Editing a minibinder against a Paenibacillus YheC/YheD family protein

The site on this Paenibacillus YheC/YheD family protein posed two chemical problems side by side. A strand offered backbone groups that needed hydrogen-bond partners in the proper register, while a neighboring helix presented a mixture of greasy and polar side chains. A binder had to pair with one and cover the other without stranding polar groups away from water.

Target sequence: MVQKGIRLLLHKGRPFDIRVMVQRNLKGQWEATGVAGRVAHPLKVVTNGSQGGTIYPVEVLLRPYTSPEKRTALIAAMHDIGVKSARQLSTAYPGLQEIGVDLALDRHLKPWILEVNTAPDPCPFTKLKDRRMINRIVQYGKAYGRIYHLKCMKAKQGVV

Starting binder, 82 residues: SEAEERFELTLKVLRKLQEAAAKAQAESGKPLAIRIRAAIPVDSDEPASVKVVLSSSSKSATLDINFKNAKLEDILEYLEAQ

Predicted structure:
Amino acid sequence: MVQKGIRLLLHKGRPFDIRVMVQRNLKGQWEATGVAGRVAHPLKVVTNGSQGGTIYPVEVLLRPYTSPEKRTALIAAMHDIGVKSARQLSTAYPGLQEIGVDLALDRHLKPWILEVNTAPDPCPFTKLKDRRMINRIVQYGKAYGRIYHLKCMKAKQGVV
Amino acid sequence: SEAEERFELTLKVLRKLQEAAAKAQAESGKPLAIRIRAAIPVDSDEPASVKVVLSSSSKSATLDINFKNAKLEDILEYLEAQ
């Protein structure tokens, strides 16, 4: 249903989505603290909160579809979608400190929101070689009292 | 611009979905889990699909909002009428 009518982008023949992690920073402002791509396992159709799939830097997944300038603009737009979503949800949920936003891009590079989660699991970000995103995520979480369990047995690091 | 207006509409829908879920959760008196699963265009006029499911630790479902291929305007009008 969620992918019905959306022609998703592919990586090596498999669809991917994009997770944007959004948190209150040390000044209490909403900040997009991570963005990562997740390529679906070839045999899975399960979306039941599992951290399965293969994690890639989003730039790697977008490279075949974008110039460097377009790629930078798309990533900035994904951050903006995340931050503005958090601001809107916080008016309805005043104690909100974090969200995860799952996005897809269609073949025209237009974004779609697939899921918003007010208790996101940042563990997939541990599967990126560059640890800067997960380090910042943990830093901000600690400041507002969140301790993450960062053991995600099903997620795998993508081969770049 | 038209894309900015569509994005603002999408954001309003998200807020109203969260408000409805929070209201239902408060009225139940139970710690309900909220799942918003969607295909919502961010900056286009394509139709949207949205499913909101509330569940408790006792595994009962108490609210189910389910739109399939609907205009964002119609979804918003429904949510504002609640």

All structures and changes in binding described here were computed, and none was checked by measurement.

In the starting model, the binder's first helix lay across the target helix, with binder Phe7, Leu11, Arg15, Gln18 and Glu19 meeting the stretch from target Ile81 to Ala92. Binder Ala38, Ile40 and Val42 made backbone hydrogen bonds to target Leu114, Ile113 and Pro111, respectively, and binder Arg35 formed a salt bridge with target Glu115.

Round 1 tried Lys68Gln, and predicted binding stayed about level. Binder position 68, on the fourth strand, had no lasting contact with the target as either lysine or glutamine, which probably explains why removing the charge mattered so little. Elsewhere, binder Ala39 picked up a contact with target Ile6. The starting sequence remained the working design.

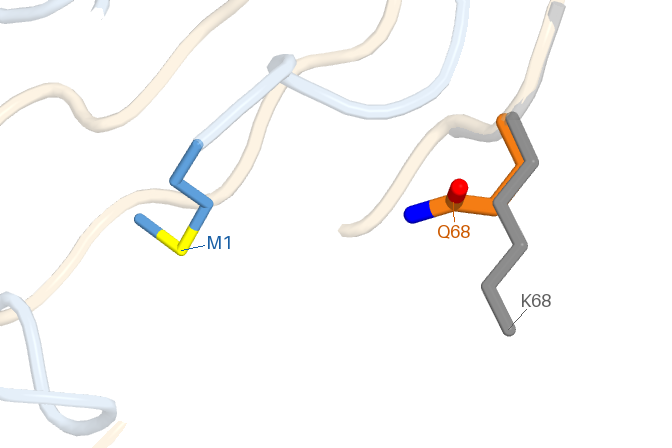
Lys68Gln is shown with target Met1, with the old side chain in gray, the new one in orange and the target in blue. Here and below, any dashes link polar atoms that lie close in one sampled model; a bond that most other predictions lack is treated as absent in the text.

Round 2 tried Lys68Glu, and the variant's computed affinity seemed about the same as that of the working design. Glutamate also found no steady partner, although binder Leu11 gained a contact with target Ser85. With positive, neutral and negative side chains faring alike, charge at this position appeared unimportant. The edit was not kept.

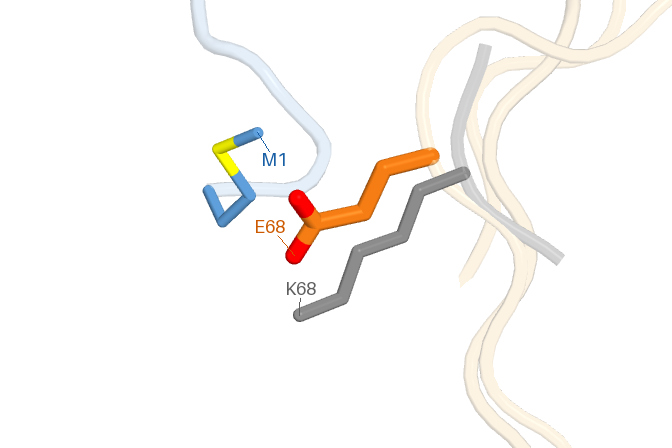
Lys68Glu is shown with target Met1.

In round 3, with Leu14Lys, modelled engagement of the target waned sharply. Leu14, on the binder's first helix, had only grazed target Ser85, Leu89, Ile113 and Val116, yet with lysine there the binder could not be placed reliably. The leucine faced a largely nonpolar patch between the target's helix and strand, where a lysine would probably have to shed its water without finding a countercharge. The edit was dropped.

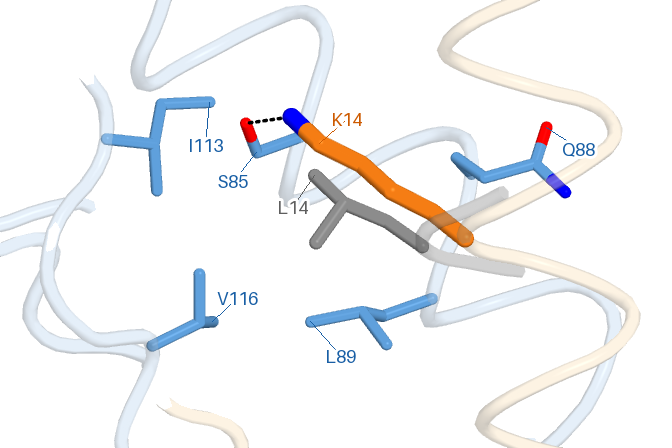
Leu14Lys is shown with target Ser85, Gln88, Leu89, Ile113 and Val116.

With Ala22Leu in place for round 4, the binder was predicted to outperform the working design. The alanine, farther along the first helix, had made no consistent contact, whereas leucine rested against target Ala92 and Tyr93. Binder Glu19 gave up its own contact with target Ala92. A longer hydrocarbon side chain plausibly suited that methyl group and aromatic ring, covering surface that alanine could not reach. This variant became the working design.

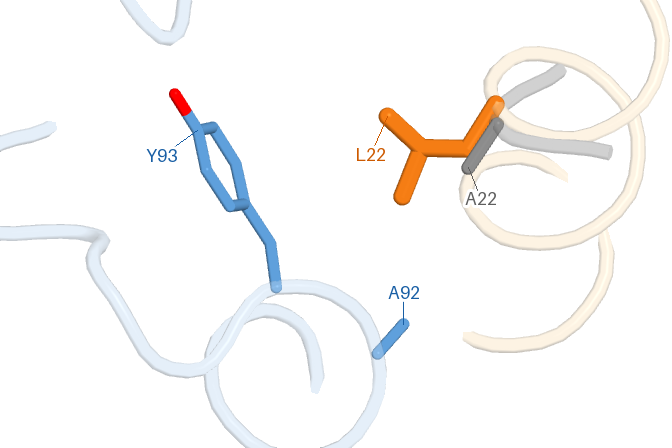
Ala22Leu is shown with target Ala92 and Tyr93.

Round 5 brought Asp43Glu + Pro47Leu, which likely won on predicted binding against the working design. Both positions lay in the loop after the binder's first strand. Glu43 kept the aspartate's contact with target Pro111 and, being one methylene longer, also reached target Lys110 to form a salt bridge. Binder Leu47 only brushed target Trp112, as the proline had.

Elsewhere, binder Ile34 gained backbone hydrogen bonding to target Thr118, while binder Glu46 came close to the like charge of target Asp106. The salt bridge and the longer strand pairing may have outweighed that repulsion, but neither edit was tested alone. Both were carried forward.

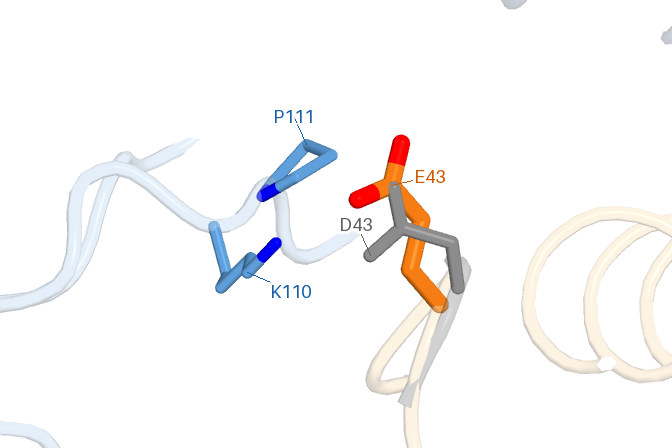
Asp43Glu is shown with target Lys110 and Pro111.

Given Ile34Met + Arg35Leu + Ala38Gln + Val42Ile in round 6, predicted binding dropped steeply. Binder Ile34 and Ala38 had paired through their backbones with target Thr118 and Leu114. Binder Arg35 had held the salt bridge to target Glu115 and touched Asn117, and binder Val42 had nestled among target Ile81, Pro111, Trp112 and Ile113. The variant gave no trustworthy arrangement of the complex. Loss of the charge pair or crowding along the strand could have been responsible, but the effects could not be separated. The set was discarded.

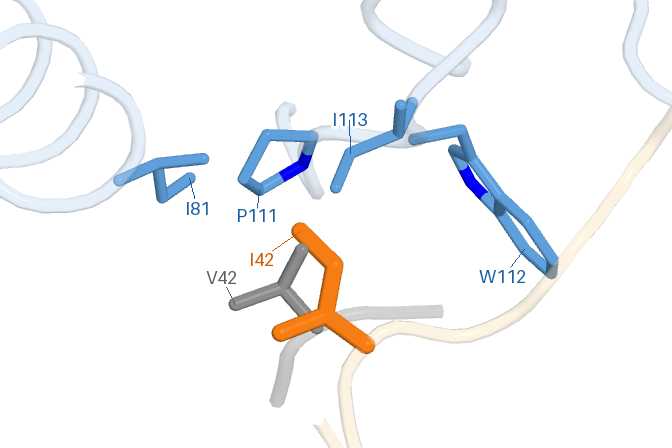
Val42Ile is shown with target Ile81, Pro111, Trp112 and Ile113.

Round 7 combined Arg15Ile + Ile40Leu, and computed affinity appeared far lower than that of the working design. Locally little changed: binder residue 15 still lay against target Gln88, and binder residue 40 still paired with the backbone of target Ile113. The binder as a whole shifted, however, so that its Gln18 left target Leu89 and Ala92 and its Leu22 left Ala92. Altered side-chain branching may have changed how the helix was seated, through either edit or both. Neither was kept.

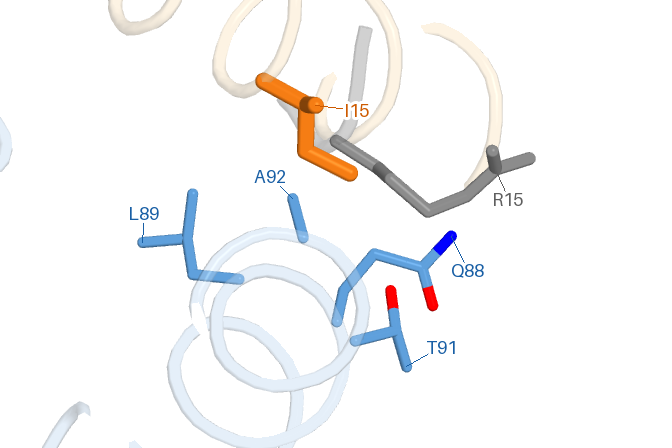
Arg15Ile is shown with target Gln88, Leu89, Thr91 and Ala92.

In round 8, the Ala39Arg variant's predicted engagement of the target weakened greatly. Ala39, in the binder's first strand, had sat against target Trp112. Arginine lost that contact and only skimmed target Asn48 and Leu114, and the salt bridge from binder Glu43 to target Lys110 disappeared as well. A methyl group apparently fitted beside the indole ring in a way that a long, charged side chain could not. Alanine stayed.

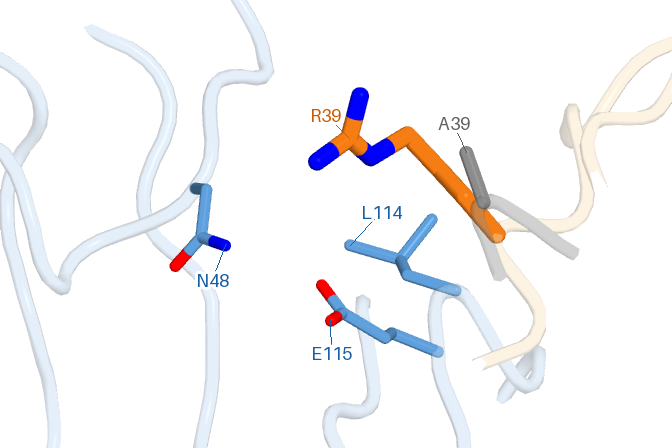
Ala39Arg is shown with target Asn48, Leu114 and Glu115, with the old binder laid onto the new pose.

With Ser44Thr in round 9, the binder roughly matched the working design in modelled binding. The serine in this binder loop had no stable target partner, while threonine leaned on target Lys110. A small contact with a flexible side chain at the rim of the site was probably worth little. The working design was unchanged.

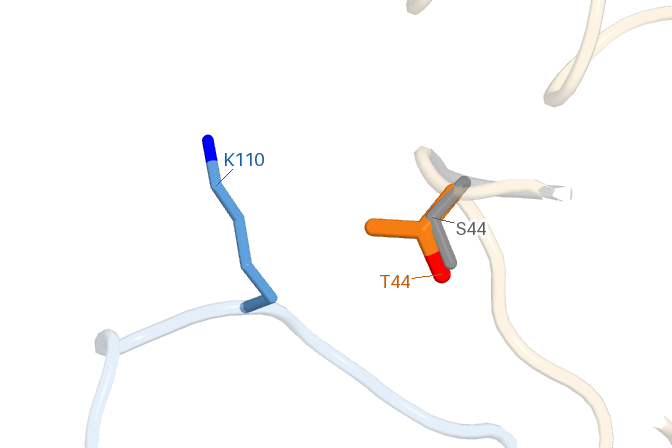
Ser44Thr is shown with target Lys110.

Round 10 tested Arg15Lys, which likely tied with the working design on predicted binding. Lysine preserved the helix contact with target Gln88 and added a hydrogen bond to target Thr91. The backbone of binder Leu11 also gained a hydrogen bond to target Gln88, while binder Gln18 lost touch with target Ala92. One long, positive side chain seemed able to stand in for the other at this polar spot. Arginine was retained.

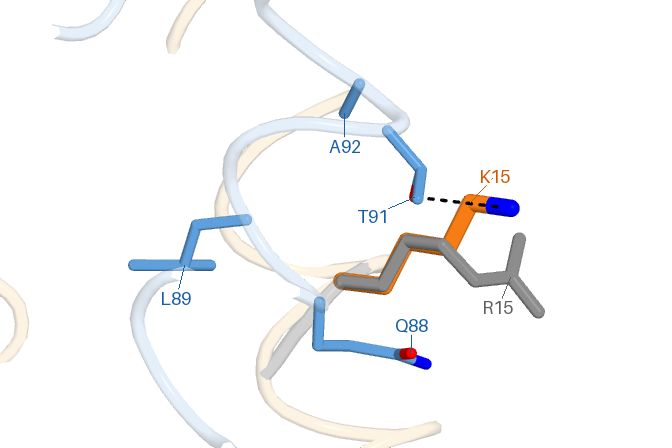
Arg15Lys is shown with target Gln88, Leu89, Thr91 and Ala92.

Round 11 introduced Ile36His, and computed binding fell a long way. Ile36, in the binder's first strand, had paired backbone to backbone with target Val116. Histidine instead lay against target Glu115 and hydrogen-bonded to it. Binder Ile34 also lost its hydrogen bonding to target Thr118, and binder Arg35 its contact with target Asn117. The new polar contact seemed poor compensation for unzipping that end of the strand, and the edit was set aside.

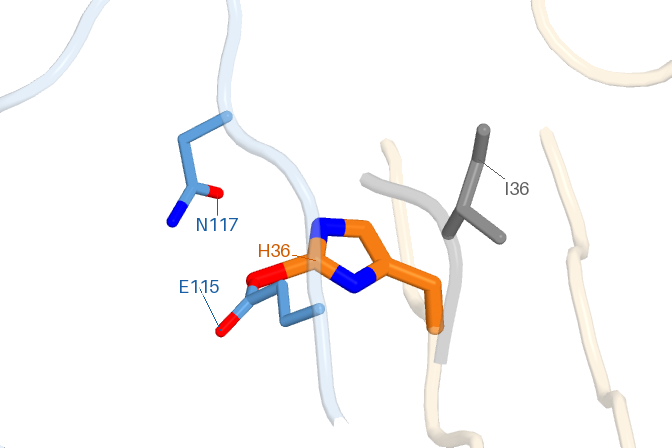
Ile36His is shown with target Glu115 and Asn117, with the old binder laid onto the new pose.

Round 12 applied Leu11Tyr + Leu14Met + Arg15Tyr + Leu22Tyr, and expected affinity looked much lower than that of the working design. On the binder helix, Leu11 had met target Lys84 and Gln88, Leu14 had lightly touched the nonpolar patch, Arg15 had met target Gln88, and Leu22 had covered target Ala92 and Tyr93. None of the replacements held a steady contact. Binder Gln18, Ile34 and Arg35 lost interactions too. The combined bulk may have kept the two helices apart, though no single edit could be blamed. All were dropped.

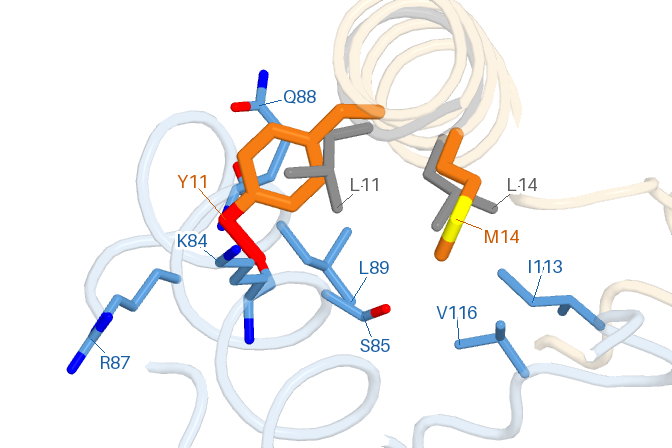
Leu11Tyr + Leu14Met is shown with target Lys84, Ser85, Arg87, Gln88, Leu89, Ile113 and Val116.

In round 13, with Ile40Tyr + Leu47Glu, modelled engagement waned severely. Binder Tyr40 lay against target Ile6, Trp112 and Ile113 and hydrogen-bonded to the Ile113 backbone, but the isoleucine's backbone-to-backbone pairing was gone. In the binder loop, Glu47 lost the leucine's faint contact with target Trp112.

The binder moved, bringing its Arg6 onto target Trp112 and its Phe7 onto target Ile113. Meanwhile binder Gln18, Pro41 and Val42 parted from target Ala92, Trp112 and Ile81, respectively. The new contacts thus seemed to reflect a displaced binder, perhaps pushed by the large ring, although the added charge could also have contributed. Neither edit was kept.

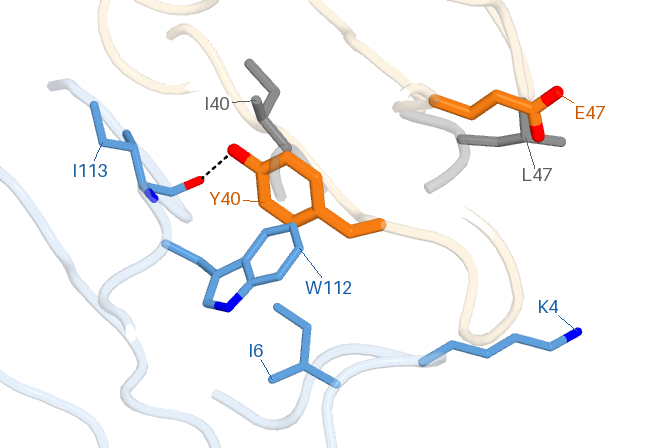
Ile40Tyr + Leu47Glu is shown with target Lys4, Ile6, Trp112 and Ile113, with the old binder laid onto the new pose.

Carrying Phe7Arg + Leu11Glu + Ile36Val + Arg37Asn in round 14, the binder was predicted to underperform the working design by a wide margin. On its helix, Phe7 had covered target Ile81 and Lys84, and Leu11 target Lys84 and Gln88. On its strand, Ile36 had paired with target Val116 and Arg37 had rested on target Glu115. No dependable binding geometry emerged for the variant. Putting charges on a greasy helix face was a plausible cause, but the strand edits could not be excluded. The working design stood.

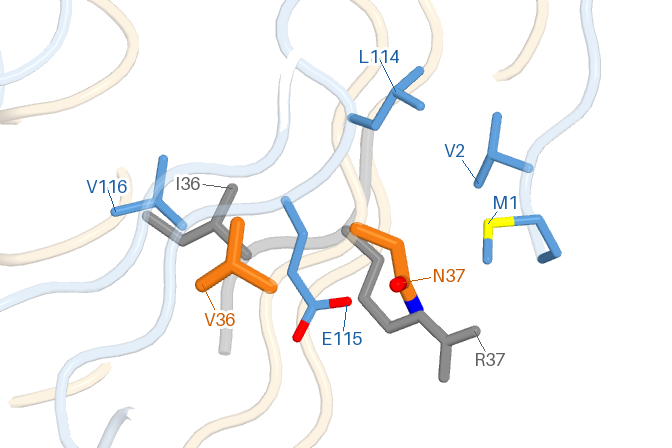
Ile36Val + Arg37Asn is shown with target Met1, Val2, Leu114, Glu115 and Val116, with the variant laid onto the earlier design's pose.

Round 15 tried Gln18Phe + Asp45Pro + Val53Ile + Ala61Ile, which likely beat the working design on computed binding. Gln18 on the binder helix had touched target Leu89 and Ala92, whereas phenylalanine lay among target Leu89, Tyr93, Leu96 and Thr118. Binder positions 45 in the loop, 53 in the second strand and 61 in the third had no persistent target contact before or after. Binder Ile34 gained packing against target Thr118, and binder Glu43 lost its salt bridge to target Lys110.

An aromatic ring in a mostly hydrophobic hollow was the most visible explanation, but the other edits may have helped by stiffening the loop or filling out the binder's fold. All four were carried forward.

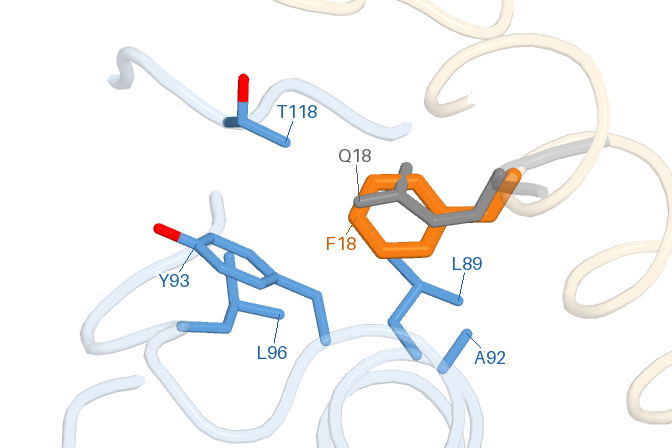
Gln18Phe is shown with target Leu89, Ala92, Tyr93, Leu96 and Thr118.

That variant was the best design overall, differing from the start by Gln18Phe + Ala22Leu + Asp43Glu + Asp45Pro + Pro47Leu + Val53Ile + Ala61Ile. It was predicted to bind far better than the starting binder, and its interface was modelled with confidence.

Final binder: SEAEERFELTLKVLRKLFEAALKAQAESGKPLAIRIRAAIPVESPELASVKVILSSSSKSITLDINFKNAKLEDILEYLEAQ

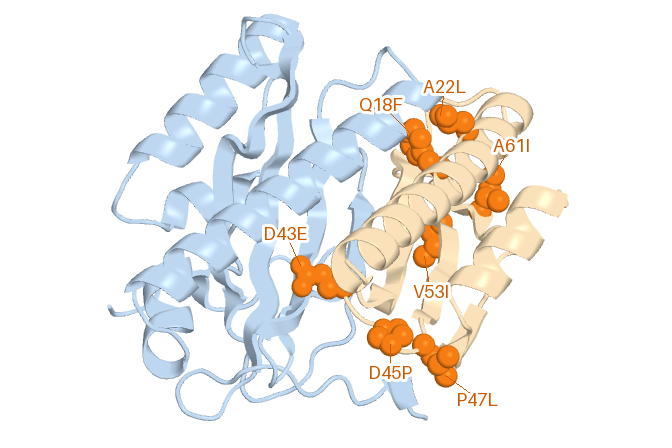
The whole final complex is shown with the target in pale blue, the binder in pale orange and the side chains that differ from the start as orange spheres.

The predictions favored a binder with a mostly hydrophobic helix face beside a well-paired strand. On the helix, that meant Phe7 and Leu11 over target Ile81, Lys84 and Gln88, leucine at 14 facing the nonpolar patch, and leucine at 22 on target Ala92 and Tyr93, the only gain traced to a single edit. Phenylalanine at binder position 18 belonged to the best combination, and either arginine or lysine served at 15, near target Gln88 and Thr91.

Along the strand and the loop after it, the predictions favored keeping binder Ile34, Ile36, Ala38, Ile40 and Val42 paired with the target backbone from Thr118 to Pro111, with a small Ala39 beside target Trp112 and a positive Arg35 opposite target Glu115. Several of these preferences rested only on grouped edits. The salt bridge to target Lys110 appeared dispensable, and the changes tried at binder positions 44 and 68 made little difference. The models argued against a positive charge at binder position 14 or 39, against loading the helix face with several tyrosines or new charges at once, and against trading backbone pairing for new side-chain contacts.